# Editing an antibody against Cas2

The target, CRISPR-associated endoribonuclease Cas2 from the Terrabacteria group: MRTLLFFDLPTYTLEDRKNYRKFVKLIKTNGFYMLQESVYCRMSIDQQMADTVANRLKASVPPDGNIMLLNVTEKQFSSMQILLGESKTDVLTSDERVVFL

The starting antibody Fv: VH: QVQLPESGPRLVKPSETLSLTCSVSGESIDNEDIIFTWIRQHPGKGLEWIGNISVYELTSYSPSLKTRLTISIDTSKNQFYLRLNSATAADTAVYYCARDVGVDESSSNPPNNMDVWGQGTTVTVSS VL: DIVMTQSPLSLPVTPGEPASISCRSSQSLLSRKGNEFLDWYLQKPGQSPQLLIYLASKRASGVPDRFSGSGSGTYFTLKISRVEAEDVGVYYCMQPMGRRGTFGQGTKVEIK

Co-folded model of the target and the binder:
């Protein structure tokens, strides 16, 4: 099972920027990786794990912006059509501390 | 004082990549509260916000340029960059970089937003 | 994206007289804390843009008090109480709300 995370958070005020940094740190700590700008993905063993992570995110949402979650099956995720460009799996970028082994 | 000179080729051929550098002097760009922004201005036209970046590589891109645009940052060189693939004549403009220090809503005298701009560099996309 | 619409696009002025520029946004620019996220920039001839007003009504450092901003929600106004010759240029409103900014079309202020 995969969890897709979509967000659009403000960055105008210093508090906005702090909230942005905290949220991104929280999602990366919970195993989300970037698919593309503002779209993250996480793998979960089952629905219970996905719900546990969603509840952690709900408890720490910033006061402003838009944050959405969508759970899909592995079959649905693997059937994703890329009509333009390439899917980003940025876990192995030089500025990422998390590595797939 | 803080300065943000833009640099790069003034002439770019169609289909090639437009590459610009913003060199920041007078302060370190290694600051989590600052966002660096690219803006352009077509001949005789208004300002167009095109994208930004922070030291944590938070990036936002104008939807019209998003598929061709990459903005990057190198704190060791105190520089940030604009890369626009598949250039066309429609990309002919003056390109500005700017520093966005953010607003502190809790302060009685909050700092300005985009308070420092580069002088601009003209890029022409022509055969 | 939030569309910013300025009026007028051209404003011929007589020195010593007041001037007014309006800006309309396609969405409310009101923050949860009651601030209006609307900035005004001035681009003088041959120069880079400079910040004039932020948070709809706050003057940037070094900006004369003849410049004032007001408005709320989706409608904002920049006023110059007594236009001076150095005030010529193009004025832009800009919204920094969300993670992508947008500028208005610009209002060219010139001496008639």
């Amino acid at each position: 099972m995969r969890t897709l995370l979509f967000f659009d958070l403000p960055t105008y005020t210093l508090e906005d920027r702090k909230n942005y940094r905290k949220f991104v740190k929280l999602i990366k700590t919970n195993g989300f990786y970037m698919l593309q700008e503002s779209v993250y993905c996480r793998m979960s063993i089952d629905q219970q794990m996905a719900d546990t992570v969603a509840n952690r995110l709900k408890a720490s949402v910033p006061p402003d912006g838009n944050i959405m979650l969508l759970n899909v099956t592995e079959k649905q995720f693997s059937s994703m059509q890329i009509l333009l460009g390439e899917s980003k799996t940025d876990v192995l970028t030089s500025d990422e501390r998390v590595v797939f082994l | 004082q803080v300065q943000l000179p833009e640099s790069g080729p003034r002439l770019v051929k169609p289909s090639e990549t437009l590459s610009l550098t913003c060199s920041v002097s007078g302060e370190s760009i290694d600051n989590e509260d600052i966002i660096f922004t690219w803006i352009r201005q077509h001949p005789g036209k208004g300002l167009e916000w095109i994208g930004n970046i922070s030291v944590y590589e938070l990036t936002s891109y104008s939807p019209s340029l998003k598929t061709r645009l990459t903005i990057s940052i190198d704190t060791s060189k105190n520089q940030f960059y604009l890369r626009l693939n598949s250039a066309t004549a429609a990309d002919t403009a003056v390109y500005y970089c700017a520093r966005d220090v953010g607003v502190d809503e809790s302060s009685s005298n909050p700092p300005n937003n985009m308070d420092v701009w580069g002088q601009g560099t003209t890029v022409t996309v022509s055969s | 994206d939030i569309v910013m619409t300025q009026s007028p696009l051209s404003l011929p002025v007589t020195p010593g007289e007041p001037a007014s520029i309006s800006c309309r946004s396609s969405q409310s620019l009101l923050s949860r804390k009651g601030n209006e996220f609307l900035d005004w920039y001035l681009q003088k001839p041959g120069q880079s843009p400079q910040l004039l007003i932020y948070l709809a009504s706050k003057r940037a450092s070094g900006v004369p008090d003849r410049f004032s901003g007001s408005g709320s929600g989706t409608y904002f106004t920049l006023k110059i109480s007594r236009v001076e010759a150095e005030d010529v240029g193009v004025y832009y409103c800009m919204q920094p709300m969300g993670r992508r900014g947008t500028f208005g079309q610009g209002t060219k202020v010139e001496i008639k």

HC and LC mark the antibody's heavy and light chains, each numbered sequentially. Residues without a chain label belong to Cas2.

The site centers on the Cas2 loop from L9 to T13 and the helical residues after it, including L14, E15, D16, R17, Y20 and R21. Around them lie strand residue D8 and loop residues E37, P63, D64 and L84. All structures here are predicted, and the outcomes are computed from their interfaces rather than measured. Each mutant is built from and compared with the working design, the best so far.

## 1. HC L58M/S108P

HC L58 rests against T11 and Y20, while HC S108 has no stable contact. What do methionine and proline change?

Affinity is expected to stay about the same, so the starting antibody remains the working design. Methionine meets the same residues, suggesting that either hydrophobic side chain fits, and proline stays out of contact.

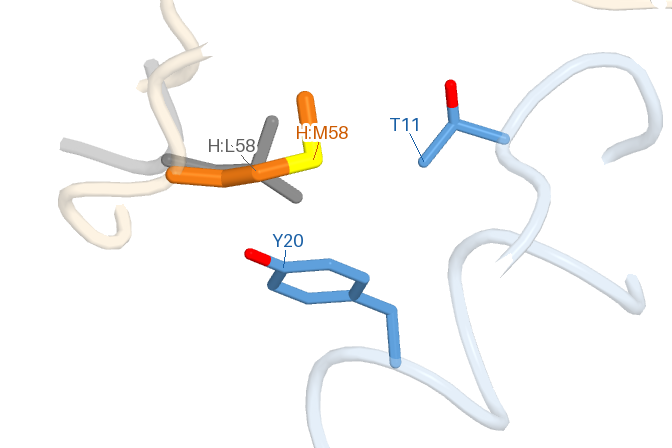
HC L58M beside T11 and Y20, with the old side chain gray, the new one orange and Cas2 residues blue. Dashes in these pictures mark polar contacts in a single prediction; the description keeps to bonds found in a majority of the models.

## 2. LC F37Y/G98L

LC F37 lies against Y12 and T13, and LC G98 grazes L9, P10 and T11. How do an added hydroxyl and a leucine fare?

They are expected to enhance affinity, and this mutant becomes the working design. Tyrosine keeps Y12, loses T13 and hydrogen-bonds to D16, while leucine reaches D8. Nearby, LC R32 trades its D64 salt bridge and P63 packing for hydrogen bonds involving backbone atoms. Either the polar bond or the added bulk could explain the gain.

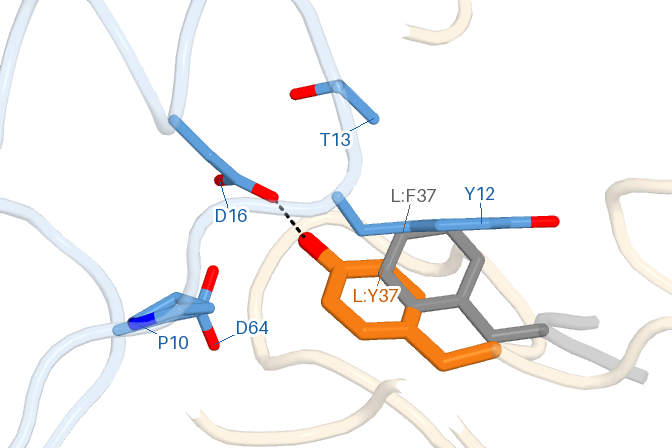
LC F37Y with Y12, T13 and D16.

## 3. LC R32T/R99V

LC R32 hydrogen-bonds to P63 and D64, and LC R99 touches T11 and bonds to Y20. What follows from replacing both arginines?

Little change in affinity is predicted, and neither edit is kept. Threonine preserves the bonds to P63 and D64, while valine makes only glancing contact. New hydrogen bonds, including HC S60 to E37, may compensate.

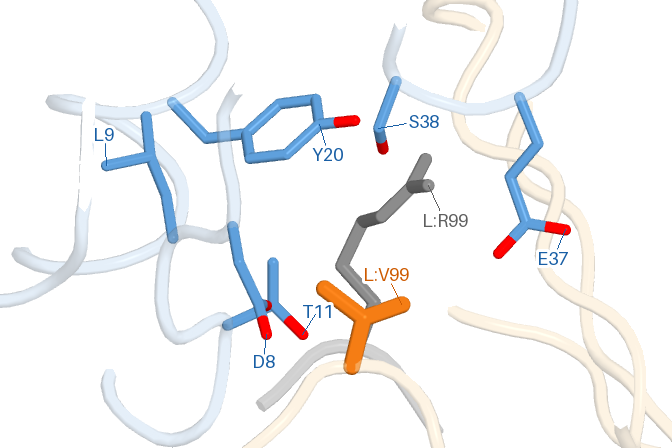
LC R99V with D8, L9, T11 and Y20.

## 4. HC G102E/V103G

In CDR-H3, HC G102 skims Y12, L14 and R17. HC V103 contacts Y12 and T13 and pairs its backbone with those of Y12 and L14. What happens with glutamate and glycine here?

The mutant is expected to reduce affinity sharply and is discarded. It cannot be placed reliably on Cas2, so its contacts are unknown. Glutamate may crowd a tight spot, or losing valine may loosen the backbone pairing.

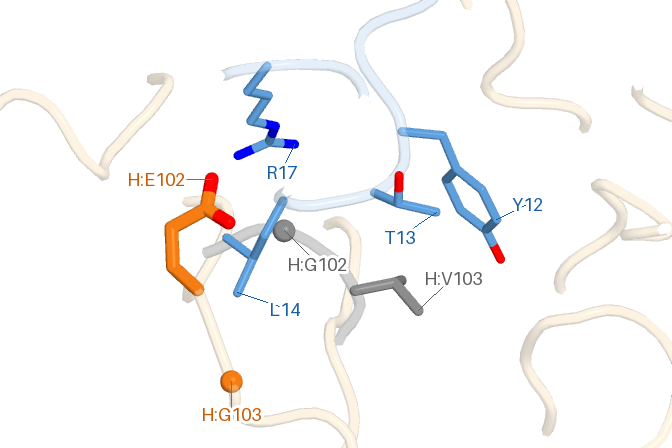
HC G102E/V103G laid onto the working design's pose, with Y12, T13, L14 and R17.

## 5. HC S60G and LC R99Q

HC S60 brushes E37, and LC R99 engages T11 and Y20. Do glycine and glutamine make a difference?

They are expected neither to help nor to hurt, and the working design stands. Glutamine retains Y20, hydrogen-bonds to S38 and pairs backbones with L9, apparently an even exchange. Glycine still only brushes E37.

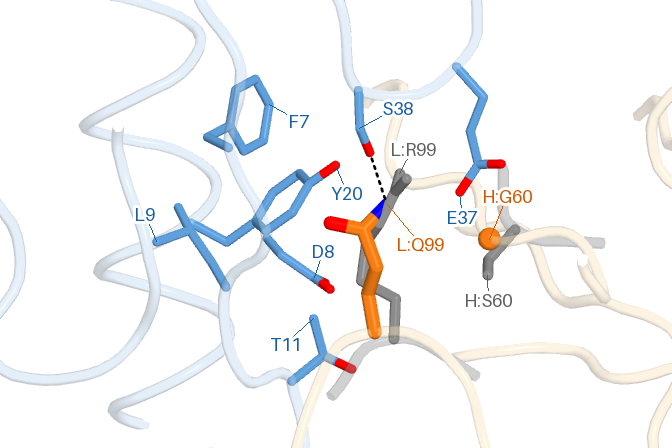
LC R99Q and HC S60G with L9, Y20, E37 and S38.

## 6. HC F36W and LC P96Q

HC F36 makes no lasting contact, whereas LC P96 sits against Y12. What do larger side chains bring?

Predicted affinity holds level, so both edits are dropped. Tryptophan stays off the target, and glutamine takes over the Y12 contact. HC N113 also engages Y12, without evident benefit.

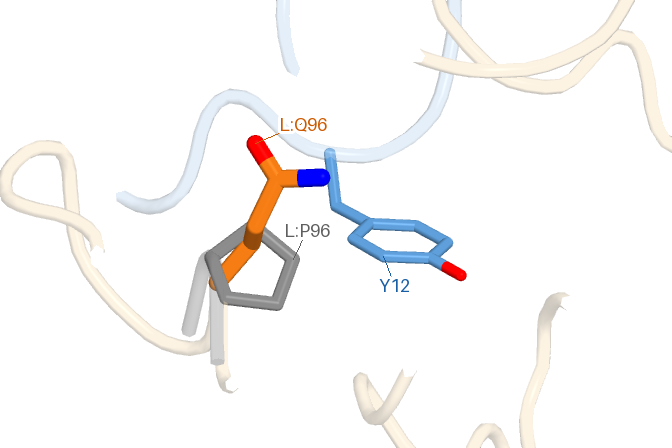
LC P96Q beside Y12.

## 7. HC I35L/S107N

HC I35 touches T11 and R17, and HC S107 has no regular partner. How do these conservative edits turn out?

No real shift in affinity is expected, and neither is retained. Leucine keeps R17 but loses T11, and asparagine finds no partner. That T11 contact may contribute little by itself.

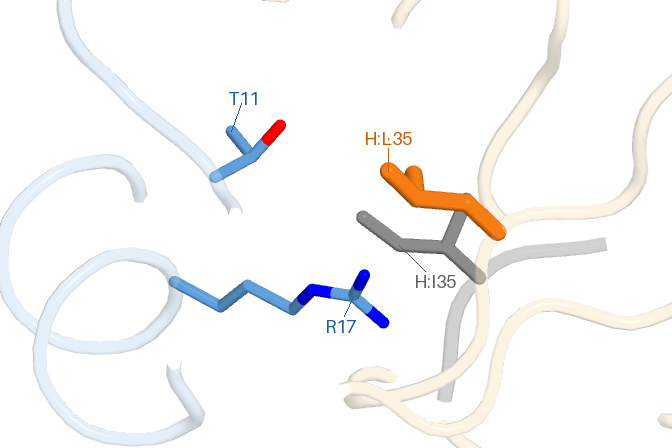
HC I35L with T11 and R17.

## 8. HC Y61H/D104Y

HC Y61 is at the fringe of E37, and HC D104 leans on L14. What is the effect of histidine and tyrosine?

The mutant is expected to bind about as well as the working design, which stays. Histidine hydrogen-bonds to E37, and tyrosine keeps L14. The new bond may only repay the cost of displacing water.

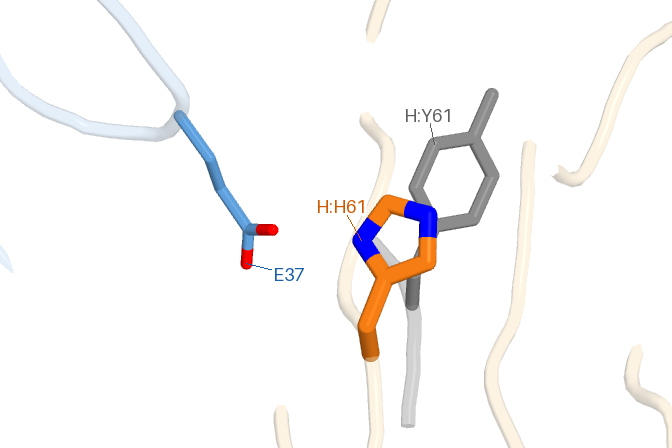
HC Y61H beside E37.

## 9. HC L58I and LC P96I

HC L58 contacts Y20, and LC P96 contacts Y12. Does isoleucine at both positions matter?

Modelled affinity hardly moves, and the edits are set aside. Each isoleucine meets the same tyrosine as its predecessor, suggesting that these rings accept neighbors of several shapes.

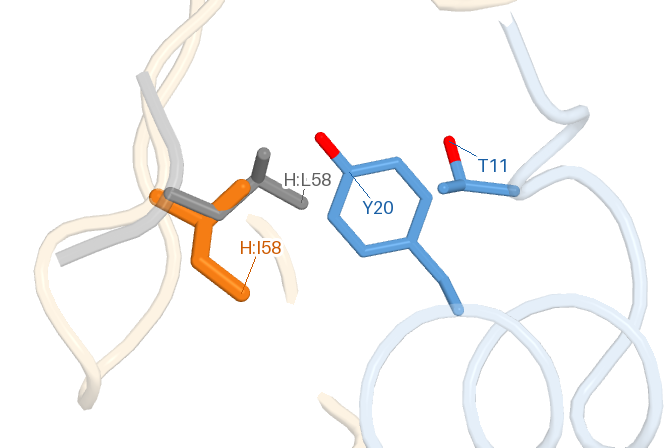
HC L58I with T11 and Y20.

## 10. HC I35L/L58M and LC E36N/P96E

HC I35 touches T11 and R17, and HC L58 touches Y20. LC P96 rests on Y12, which LC E36 only grazes. What comes of changing them together?

The combination is expected to be neutral and is not adopted. HC L35 keeps R17, HC M58 keeps Y20, and both LC positions ease away from Y12. Added packing, of LC Y37 with T13 and LC L98 with L9, may offset the losses.

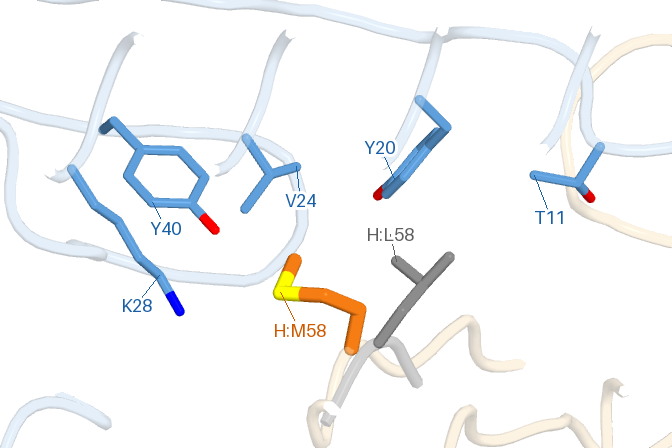
HC L58M with T11, Y20, V24, K28 and Y40.

## 11. LC R32Y/E36Y/Y37H/L38Q

LC R32 bonds to P63 and D64, LC Y37 engages Y12 and D16, and LC E36 and LC L38 skim Y12. How does this reworked CDR-L1 compare?

Its expected affinity is similar, leaving the working design in place. Histidine keeps Y12 but loses the D16 bond. LC Y32 contacts P63 and D64 and adds a hydrogen bond to E15, perhaps balancing that loss. The other edited residues make little or no contact.

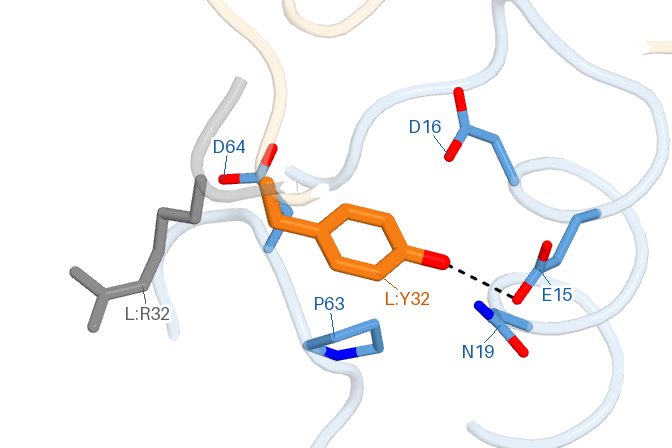
LC R32Y with E15, P63 and D64.

## 12. LC Y37K/P96I

Both old residues lie against Y12, and LC Y37 also hydrogen-bonds to D16. What do lysine and isoleucine offer?

Affinity is predicted to be essentially unchanged, so neither goes forward. Both maintain the Y12 contact, and lysine forms a salt bridge with D16. Its hydrocarbon stem and charged tip plausibly stand in for tyrosine's ring and hydroxyl.

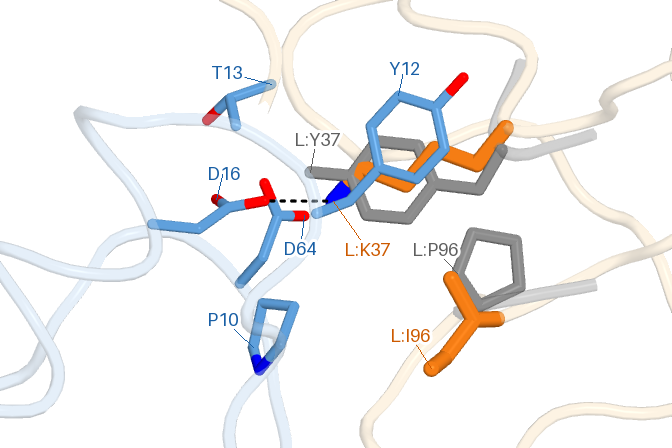
LC Y37K/P96I with Y12, T13 and D16.

## 13. LC P96L/R99S

In CDR-L3, LC P96 touches Y12, while LC R99 reaches T11 and Y20. Where do leucine and serine lead?

The pair is expected to help and enters the working design. Leucine keeps Y12, while serine hydrogen-bonds to D8 through side chain and backbone and pairs backbones with L9. The neutral mutant carrying LC Q99 also had the L9 pairing, so the D8 bonds are a likelier explanation, although leucine's share cannot be separated.

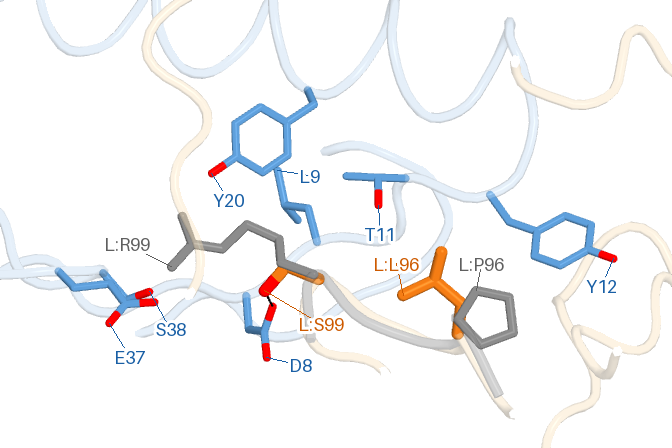
LC P96L/R99S with D8, L9, Y12 and Y20.

## 14. HC L58F/S60E and LC L55V/S99T

HC L58 contacts T11 and Y20, HC S60 grazes E37, LC L55 holds Y12, and LC S99 bonds to D8 and L9. What is the net effect of these edits?

They are expected to hurt, and none is kept. Phenylalanine, valine and threonine preserve their predecessors' contacts. HC E60 hydrogen-bonds to S38 but puts its negative charge beside E37. Repulsion is a plausible cause, though LC L98 also loses its packing against L9 and P10.

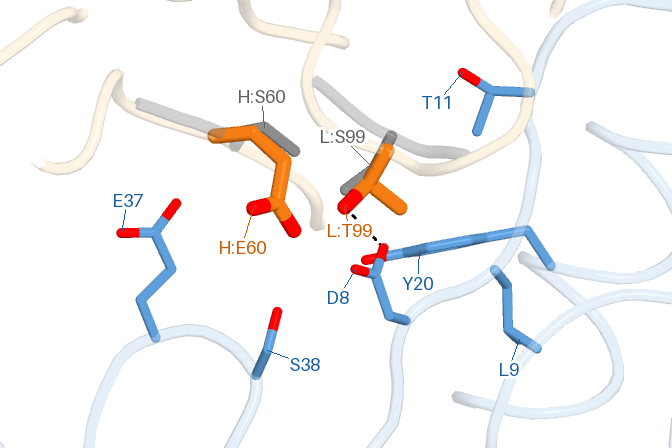
LC S99T and HC S60E with D8, L9, E37 and S38.

## 15. HC I35F/Y56K/L58E and LC M97R

HC I35 meets T11 and R17, HC Y56 meets R21, and HC L58 meets T11 and Y20. LC M97 scarcely reaches P10. How do a phenylalanine and three charged residues fare?

This mutant is expected to enhance affinity and becomes the working design. LC R97 forms a salt bridge with D64, and HC F35 keeps T11 and R17. HC K56 largely withdraws from R21, and HC E58 retains only Y20. Elsewhere, LC L98 pairs backbones with T11, and HC N113 hydrogen-bonds to Y12. The new charge pair, or an aromatic ring against R17, may drive the gain, but no edit is tested alone.

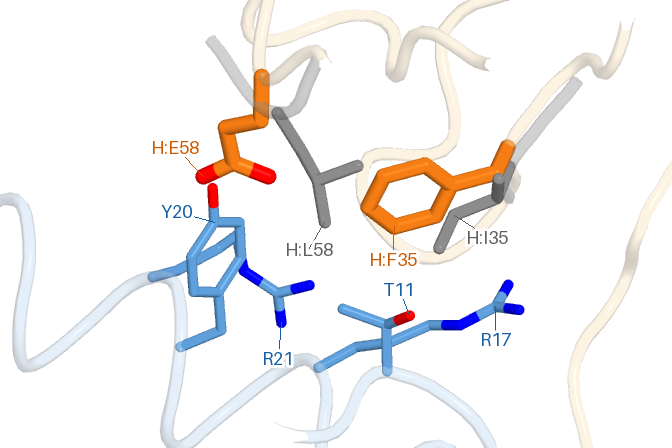
HC I35F/L58E with T11, R17, Y20 and R21.

## 16. HC Y61H and LC L38Y

HC Y61 now rests against E37 and bonds to it through its backbone, while LC L38 skims Y12. What do histidine and tyrosine do here?

Affinity is expected to remain much the same, so the working design is retained. Histidine adds a hydrogen bond to E37, again without clear benefit, and tyrosine stays at the edge of Y12.

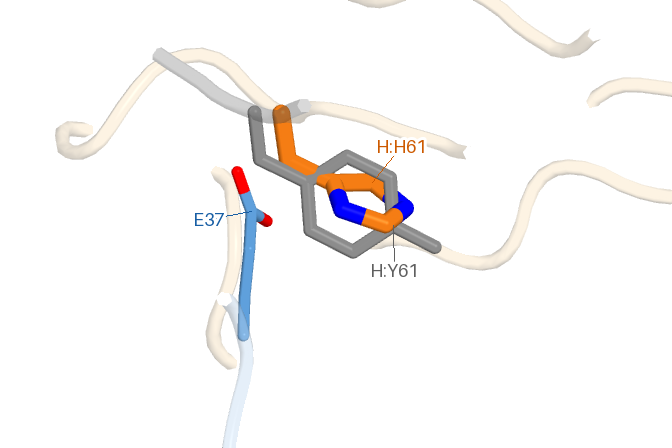
HC Y61H next to E37.

## What the predictions favor

The best design is mutant 15, carrying HC I35F/Y56K/L58E and LC F37Y/P96L/M97R/G98L/R99S. Together, these edits are expected to enhance affinity greatly over the start, and the modelled interface is confident.

Its sequence: VH: QVQLPESGPRLVKPSETLSLTCSVSGESIDNEDIFFTWIRQHPGKGLEWIGNISVKEETSYSPSLKTRLTISIDTSKNQFYLRLNSATAADTAVYYCARDVGVDESSSNPPNNMDVWGQGTTVTVSS VL: DIVMTQSPLSLPVTPGEPASISCRSSQSLLSRKGNEYLDWYLQKPGQSPQLLIYLASKRASGVPDRFSGSGSGTYFTLKISRVEAEDVGVYYCMQLRLSRGTFGQGTKVEIK

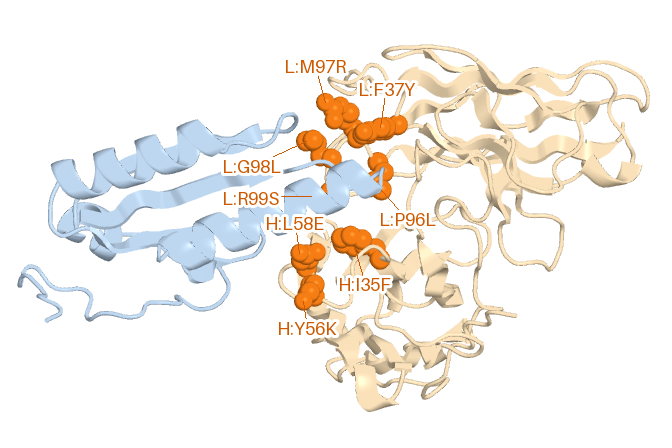
The final complex, with Cas2 pale blue, the antibody pale orange and side chains that differ from the start as orange spheres.

The predictions favor a binder that surrounds Y12 and pairs backbones with the stretch from L9 to L14, using HC V103, LC L98 and LC S99. LC 37 suits a side chain that contacts Y12 and offers D16 a polar tip, as tyrosine and lysine do. In CDR-L3, the favored combination is leucine at LC 96 and LC 98, arginine at LC 97 facing D64, and a small hydrogen-bonding serine at LC 99 facing D8. Because the edits come in groups, these individual roles are inferred.

On the helix, acidic HC E32, HC D33 and HC D100 complement R17 and R21, though no mutant tests them, and aromatic HC F35 lies against R17. HC 58, LC 32 and LC 96 appear to tolerate varied side chains.

The predictions argue against disturbing the glycine and valine at HC 102 and HC 103 and, less firmly, against an acid at HC 60 beside E37. They also caution against valuing a new hydrogen bond for its own sake, since several mutants gain one with no expected rise in affinity.